# Side-chain swaps in a minibinder against a Poribacteria methyltransferase

The target was a SAM-dependent methyltransferase from a Poribacteria bacterium, and the sequence used may represent only one domain of the protein. Its site was largely helical, assembled from a segment near the N-terminus and two stretches further along the chain. All structures and outcomes described here are computed predictions, plausible but not verified by experiment.

Target sequence: MNRIVEPEVMDTAEAAAAYDAMEHGEVDEAFVNRVIELGANDGHFLDVGTGPAQIPILLAQRCPNIHITAIDLSEEMLKIAKQYVKDNDLTDRITLELVDAKTLPYPDNTFDGLISNSIVHHIHDSLRALKEMGRVVKPEGVVLIRDLIRPETPADAQAFVDRYAAEDTPYQQKLYYDSFLAAFTIAEVNQMLTEMDMPGAVVVQSTDRHWSIERSV

Starting binder, 90 residues: MTEEERKRRLREEIERLFEEAERLLEELERLAEGSPDEKLVEKYKRFHEKQEDEFYSEDMNEDQLEAQIAILKIFLRVLRHEVEFIKEQQ

Co-folded model of the target and the binder:
């Protein structure tokens, strides 16, 4: 089925995700484990679309020699993230910045690693943001960028919602469904990868419903 | 303006946000009456109660108060969308 793009300002989906995270939802340990498996150990990492900074916090706790710059376009999320970083005694290793992913204010080849989870389908010009990510991460730097796969049919999207969001409100289920329709297929992500400078990166299906762009050290 | 004056203004804003959330929860509860959605409204009520308990039981500094305002503004957007969504289903 064809992609249905979400509005560029996604206050509704972002608010729902932020609410879910604040209710002390699960930290995505599998994502952090994968970053470490790809070779994350030390250096300066960029987290794009950090939200309340839960991934950077867990990564910094597991890798004491990593500094993370964590960016988001939402001032509200960054105020929450600031408090969470402070509560975990990580203000010296996690830097929060209000930044649009489509125009990263960093030089080429700045970061030893780059991570991003669940934000690519929300960006109106996703390729522009991905090109910026490739520009600022070092050529041999760790990369893990993960988002949803667009299913073949609306019925397949609904089946994922029924399986993974059964306990959510109908409104939250609608948002998750819309996220599947706004997502890219693996073929589309592979095409975008050919149009950007991220040598050695590969696209894999990392779960039954996620693709990941991965690069190991 | 003194730190205590700033904290007082932030606390007053938080109290206004709690009142707005309560109104939206009452409307949401009314809209969900007699449907399976009643269980899901209880989830939001528990979140609201948790935020209130933390706010009134702790001596929050200015940064904590600003984070609380951000949390409540996000929560209010979720509640408004939930109310709007149910109304659209009718």
């Amino acid at each position: 089925m064809n992609r249905i793009v979400e509005p560029e300002v996604m206050d509704t989906a972002e608010a729902a995700a932020a609410y879910d995270a604040m209710e002390h939802g699960e930290v995505d340990e599998a994502f952090v484990n994968r970053v470490i498996e790809l070779g994350a150990n030390d250096g300066h990492f960029l987290d794009v679309g950090t939200g309340p900074a839960q991934i950077p916090i867990l990564l910094a706790q597991r890798c004491p020699n990593i500094h993370i710059t964590a960016i988001d376009l939402s001032e509200e999320m960054l105020k929450i993230a600031k408090q969470y970083v402070k509560d975990n005694d990580l203000t010296d290793r996690i830097t929060l910045e209000l930044v649009d992913a489509k125009t990263l204010p960093y030089p080429d080849n700045t970061f030893d690693g780059l991570i991003s989870n669940s934000i690519v389908h929300h960006i109106h010009d996703s390729l522009r943001a991905l090109k910026e990510m490739g520009r600022v991460v070092k050529p041999e730097g760790v990369v893990l960028i993960r988002d949803l796969i667009r299913p073949e049919t609306p019925a397949d999207a609904q089946a994922f919602v029924d399986r993974y969001a059964a306990e959510d409100t109908p409104y939250q289920q609608k948002l998750y469904y819309d996220s599947f329709l706004a997502a890219f297929t693996i073929a589309e992500v592979n095409q975008m990868l050919t149009e950007m400078d991220m040598p050695g990166a590969v696209v894999v299906q990392s779960t039954d419903r996620h693709w990941s762009i991965e690069r190991s050290v | 303006m003194t730190e205590e004056e700033r904290k007082r203004r932030l606390r007053e804003e938080i109290e206004r946000l709690f009142e707005e959330a309560e109104r939206l929860l009452e409307e949401l509860e009314r809209l969900a009456e007699g449907s399976p959605d009643e269980k899901l409204v209880e989830k939001y009520k528990r979140f609201h109660e948790k935020q209130e308990d933390e706010f009134y039981s702790e001596d929050m500094n200015e940064d904590q108060l600003e984070a609380q305002i951000a949390i409540l503004k996000i929560f209010l957007r979720v509640l408004r969308h939930e109310v709007e969504f149910i109304k659209e289903q009718q």

The binder faced the site with its second and third helices. Each round made one swap in the parent sequence, meaning the best design up to that point, and was judged against it.

## Round 1: F85Y

The F85Y variant was predicted to bind about as well as the starting design, which remained the parent sequence. In the binder's third helix, F85 lay against target P170, Y171 and K174, and tyrosine kept those contacts. The shared six-membered ring probably did the work, with the added hydroxyl making little difference.

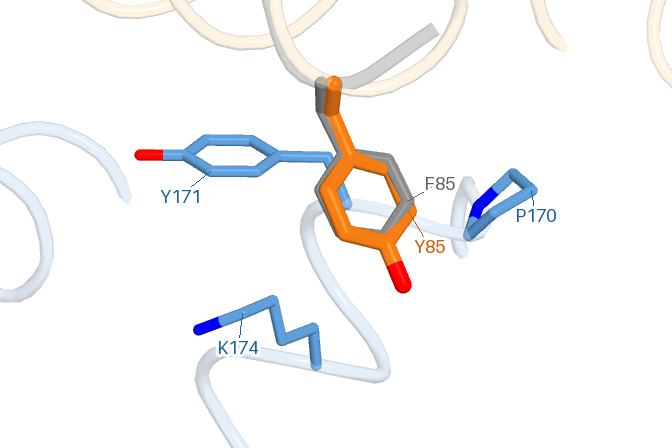
The F85Y swap near target P170, Y171 and K174, with the old side chain in gray, the new one in orange and target residues in blue. Throughout, dashed lines are the polar contacts of just the one model drawn; the description keeps to bonds found in a majority of the models.

## Round 2: A70L

With A70L, the design was predicted to bind much worse, and the swap was dropped. Alanine, in the third helix, had nestled against target E76 and I80, whereas leucine met K79 and I80. Binder D63 also lost its salt bridge to target K82, although new contacts formed elsewhere. The larger side chain may have prevented the helix from sitting as closely as before.

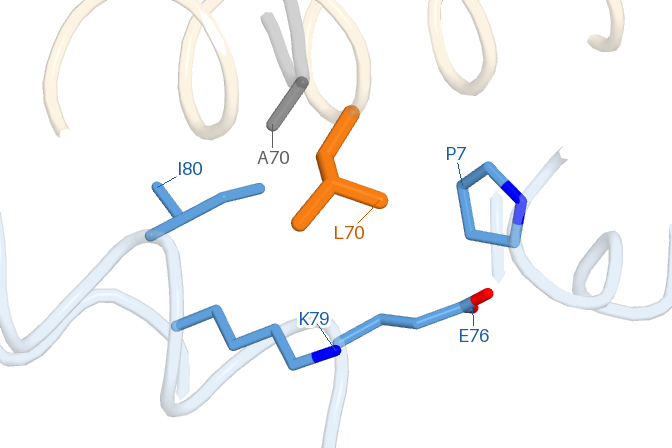
The A70L swap beside target E76, K79 and I80.

## Round 3: F85H

Predicted binding was far worse after F85H, leaving the parent sequence unchanged. Histidine still touched target P170 and Y171 but no longer reached K174. Because phenylalanine and tyrosine both spanned this patch, the imidazole ring was probably too small or too polar to cover it.

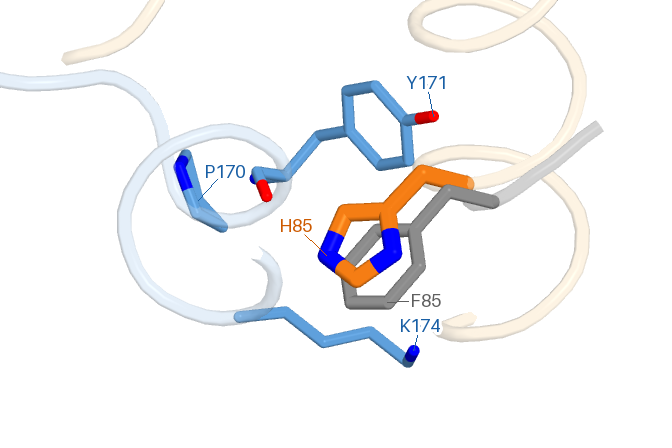
The F85H swap with target P170, Y171 and K174.

## Round 4: E82I

E82I was predicted to bind better and became the parent sequence. The third-helix glutamate had hydrogen-bonded to target T169 and rested against T169 and Y171; isoleucine contacted only Y171. Around it, binder P36 now met target P170, binder D37 hydrogen-bonded to the backbone of Y171, and binder L40 settled against that tyrosine. Binder I71 and I74 meanwhile lost touch with target M22, and I74 with A18.

Replacing a charge beside the aromatic ring with a nonpolar group may have let the second helix close in, outweighing the lost hydrogen bond.

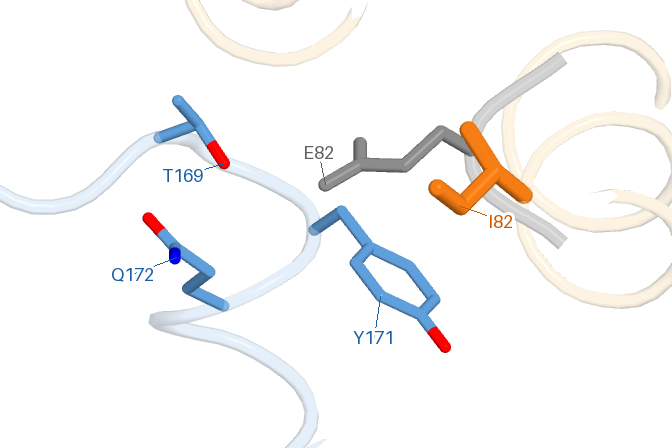
The E82I swap near target T169, Y171 and Q172.

## Round 5: A70Q

The A70Q swap gave a design predicted to bind much worse, and it was discarded. Alanine had fitted against target E76 and I80, but the glutamine variant could not be placed reliably on the target. With both a nonpolar and a polar replacement faring badly, limited space was the likeliest explanation.

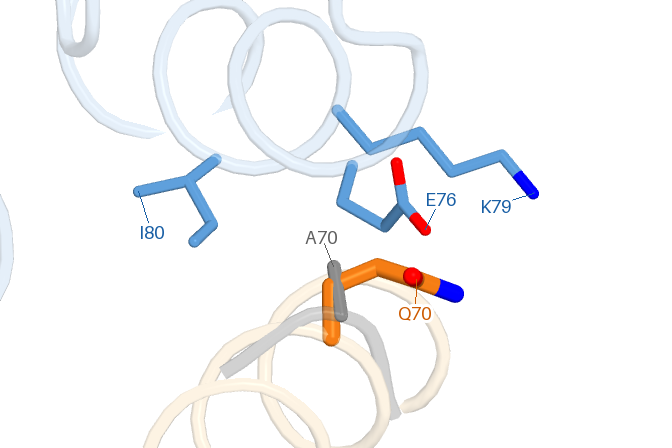
The A70Q swap beside target E76, K79 and I80.

## Round 6: R77A

Predicted binding was essentially unchanged by R77A, so the parent sequence kept its arginine. This third-helix residue had leaned on target T12, which alanine only grazed. Binder Y44 also lost its contact with target Y19 and its hydrogen bond to D20. The long, charged side chain at position 77 appeared dispensable in this parent.

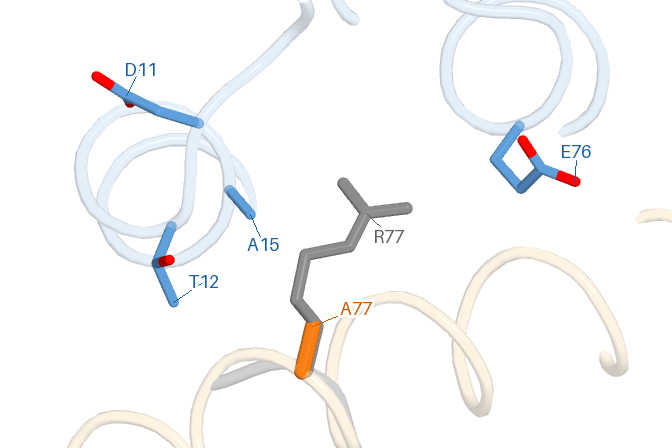
The R77A swap with target D11, T12, A15 and E76.

## Round 7: V78H

V78H was predicted to bind far worse and was not kept. Valine, in the third helix, sat against target A15 and A16, and histidine reached Y19 and Y171 as well. Despite additions elsewhere, binder P36 and D37 came away from target P170, and D37 lost its hydrogen bond to the Y171 backbone. A bulky, polar ring in this nonpolar space probably disturbed the neighboring fit, so touching more of the target brought no benefit.

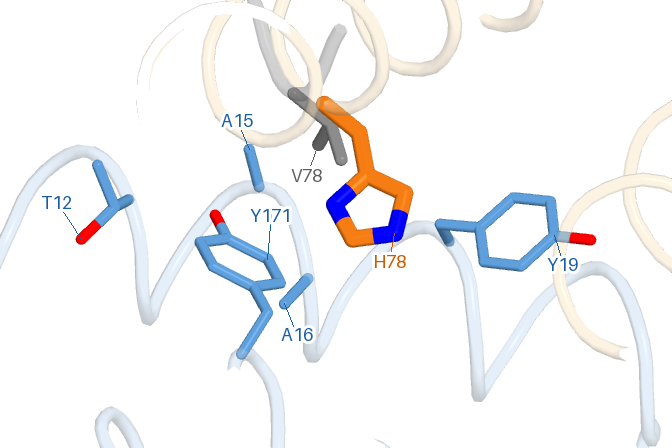
The V78H swap among target A15, A16, Y19 and Y171.

## Round 8: L79N

The design carrying L79N was predicted to bind better, and it took over as the parent sequence, with E82I retained. Neither leucine nor asparagine at this third-helix position made a lasting contact with the target. Elsewhere, binder K43, F47 and D63 gained packing against target E23, M22 and K82, respectively. An indirect adjustment of the binder's helices was possible, but the contacts did not reveal why this swap helped.

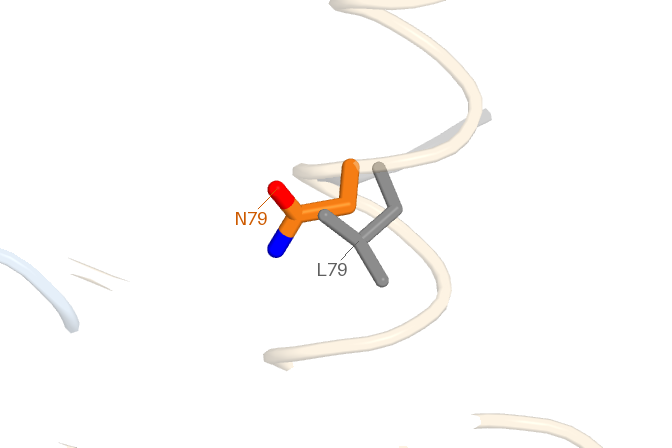
The L79N swap, with no target residue close enough to be drawn.

## Round 9: Y44V

After Y44V, the design was predicted to bind worse, and tyrosine stayed. From the second helix, Y44 had lain against target Y19 and D20 and hydrogen-bonded to D20, whereas valine merely brushed Y19. Binder P36 and D37 also lost contact with target P170, and D37 its hydrogen bond to T169. Valine presumably lacked the reach to support this helix, though the swap did not separate the value of the ring from that of its hydroxyl.

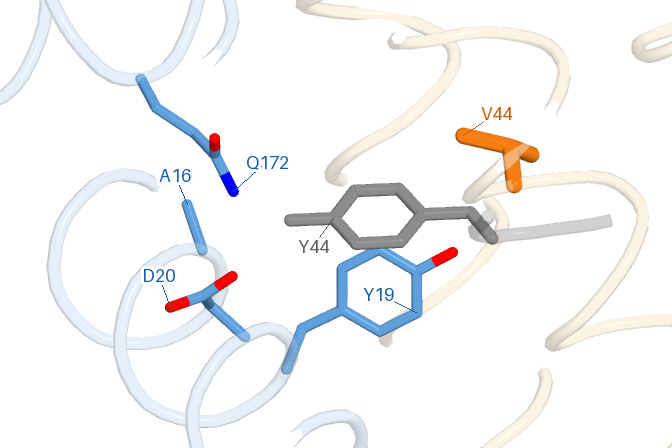
The Y44V swap near target A16, Y19, D20 and Q172.

## Round 10: H81G

H81G was predicted to bind worse than the parent sequence and was set aside. The third-helix histidine had spanned target T12 and Y171, hydrogen-bonding to the latter; glycine hardly reached either. A new contact between binder R77 and target A15 did not compensate. Both the missing side chain and glycine's tendency to loosen helices could have contributed.

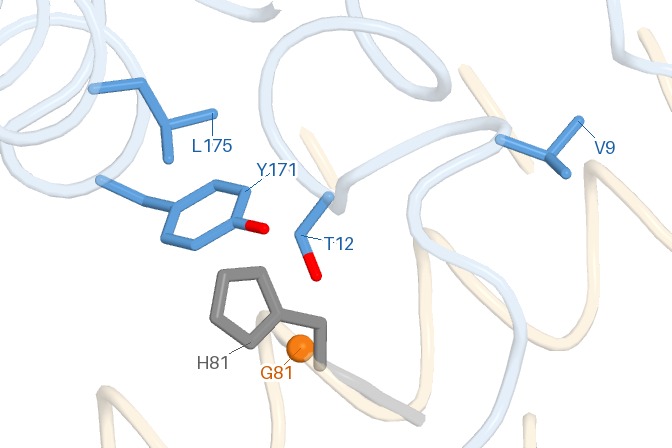
The H81G swap with target V9, T12, Y171 and L175.

## Round 11: N61D

N61D was predicted to bind neither better nor worse, and the parent sequence stood. Asparagine, in a binder loop, only skimmed target Q83. Aspartate formed a salt bridge with target K86, while binder Y44 lost its hydrogen bond to target D20. These changes may have offset each other, or the ion pair may have been worth little, as is common where water competes for the charges.

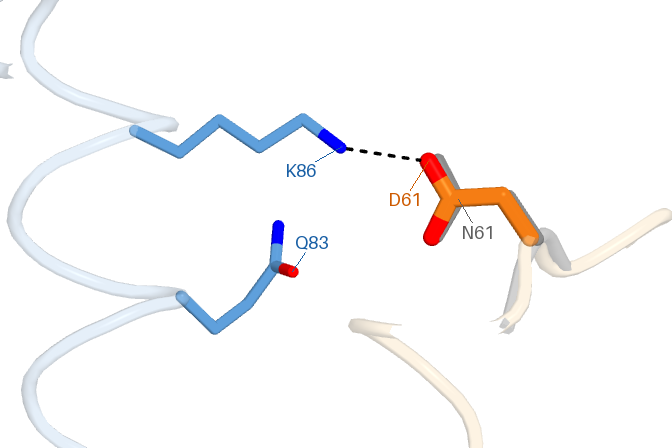
The N61D swap near target Q83 and K86.

## Round 12: I74F

With I74F, predicted binding became much worse, and isoleucine was retained. In the third helix, I74 had fitted among target A15, Y19 and M77, but the phenylalanine variant yielded no dependable binding arrangement. Since both side chains are hydrophobic, the size and shape of the rigid ring were the probable problem.

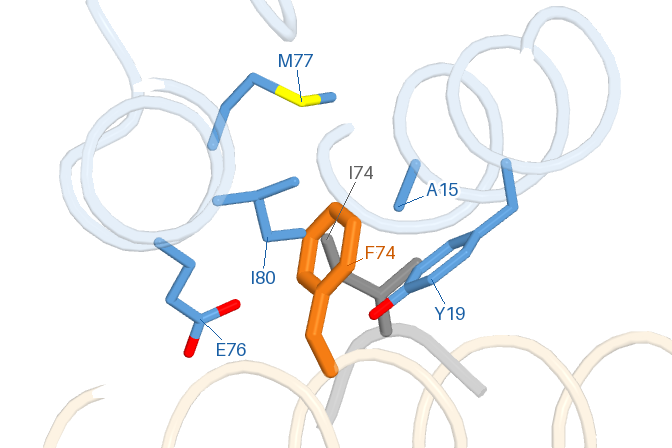
The I74F swap among target A15, Y19, E76, M77 and I80.

## Round 13: V78H

V78H, now made in the parent sequence containing L79N, was again predicted to bind far worse and was rejected. Valine had still rested on target A15 and A16, and this time the histidine variant could not be positioned with confidence. The agreement between backgrounds strengthened the inference that this space suited a compact, nonpolar residue.

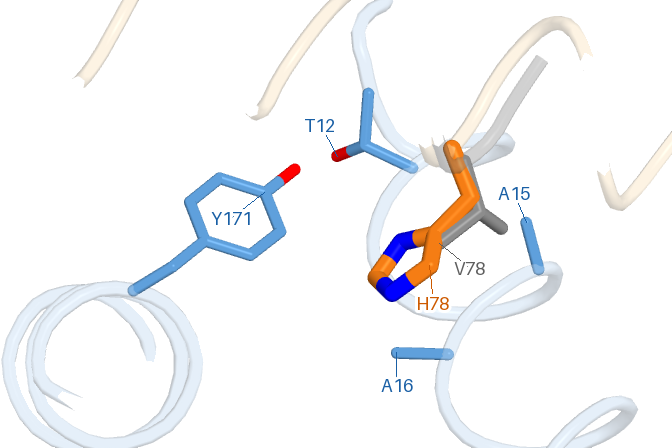
The V78H swap beside target T12, A15, A16 and Y171.

## Round 14: L40F

The L40F variant was predicted to bind much worse and did not advance. Leucine, in the second helix, had tucked against target T169, Y171 and Q172. Phenylalanine instead met E167, D168 and T169, and the binder shifted on the target. Binder P36 left target P170, and binder D37 lost its hydrogen bonds to T169 and the Y171 backbone. The ring apparently did not fit leucine's niche, and new contacts along the third helix did not repay the loss.

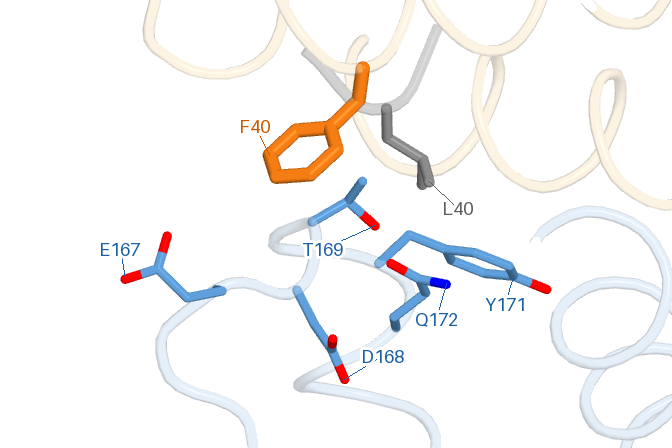
The L40F swap with target E167, D168, T169, Y171 and Q172.

## Round 15: K73L

K73L made no appreciable difference to predicted binding, and the parent sequence was kept. Both lysine and leucine at this third-helix position only glanced off target E76, while binder R77 lost its packing against target D11. Although lysine lay near an acidic residue, its charge seemed to contribute little.

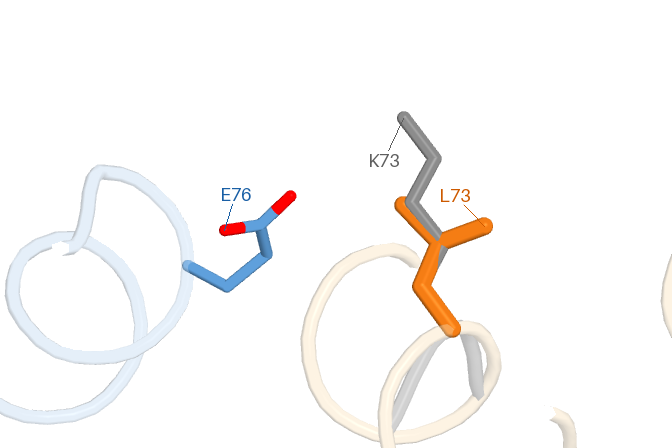
The K73L swap next to target E76.

## Round 16: F85E

A design with F85E was predicted to bind far worse, so phenylalanine remained. Its ring had covered target P170, Y171 and K174, and without it no credible complex emerged. Glutamate might in principle have paired with K174, but the result suggested that this patch favored a broad, nonpolar face over a complementary charge.

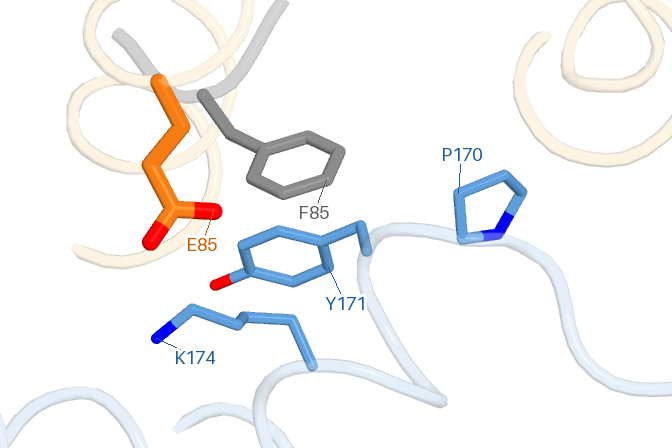
The F85E variant laid onto the parent's binding position, with target P170, Y171 and K174.

## Round 17: F85Q

F85Q was predicted to bind much worse and was not adopted. Phenylalanine's contacts with target P170, Y171 and K174 gave way to an uncertain placement of the whole binder. Because glutamine is neutral, charge alone was unlikely to explain the glutamate result. Loss of the large aromatic ring fitted all the variants at this position.

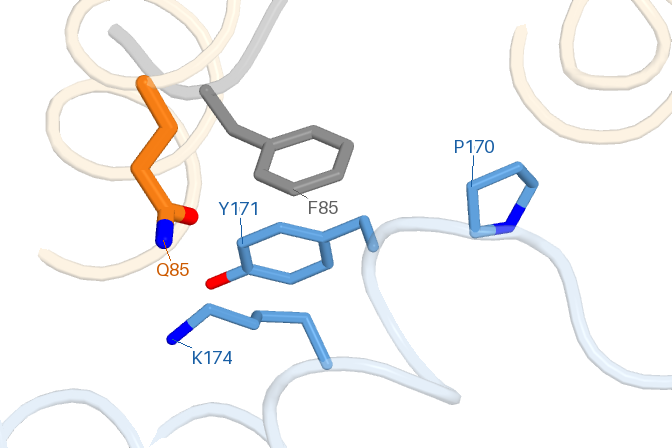
The F85Q variant laid onto the parent's binding position, with target P170, Y171 and K174.

## The final design and what the target favored

The best design was the one from round 8, carrying E82I and L79N. It was predicted to bind far better than the starting binder, with a confidently modelled interface.

Final sequence: MTEEERKRRLREEIERLFEEAERLLEELERLAEGSPDEKLVEKYKRFHEKQEDEFYSEDMNEDQLEAQIAILKIFLRVNRHIVEFIKEQQ

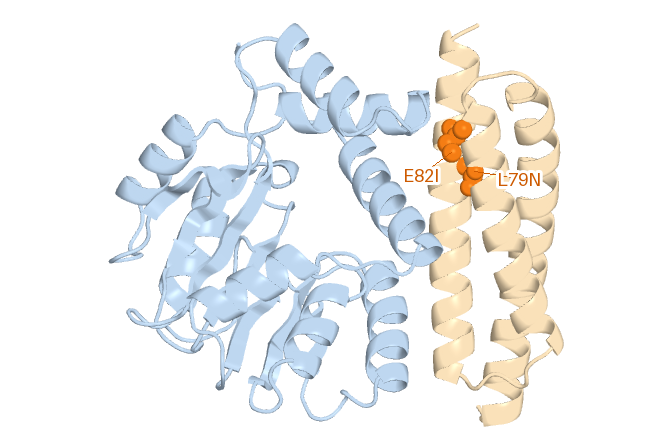
The whole final complex, with the target in pale blue, the binder in pale orange and the side chains that differ from the start as orange spheres.

The predictions favored a close fit around target P170 and Y171. There the binder did best with a large aromatic ring at position 85, either phenylalanine or tyrosine, with nonpolar isoleucine rather than glutamate at 82, and with leucine rather than phenylalanine at 40. Binder H81 and Y44 supplied both packing and hydrogen bonds, to target Y171 and D20 respectively, and shortening either was unfavorable. Binder P36 and D37 were never swapped, but their contacts around target P170 appeared with E82I and were lost in several poorer variants.

Along the third helix, the predictions favored modest nonpolar side chains: alanine at binder position 70 against target E76 and I80, isoleucine at 74 among target A15, Y19 and M77, and valine at 78 over target A15 and A16. Asparagine was preferred to leucine at 79, away from the target, for unclear reasons, while the charge changes tried at 61, 73 and 77 mattered little. Above all, the predictions argued against added bulk at binder positions 40, 70, 74 and 78, and against smaller, polar replacements for the ring at 85.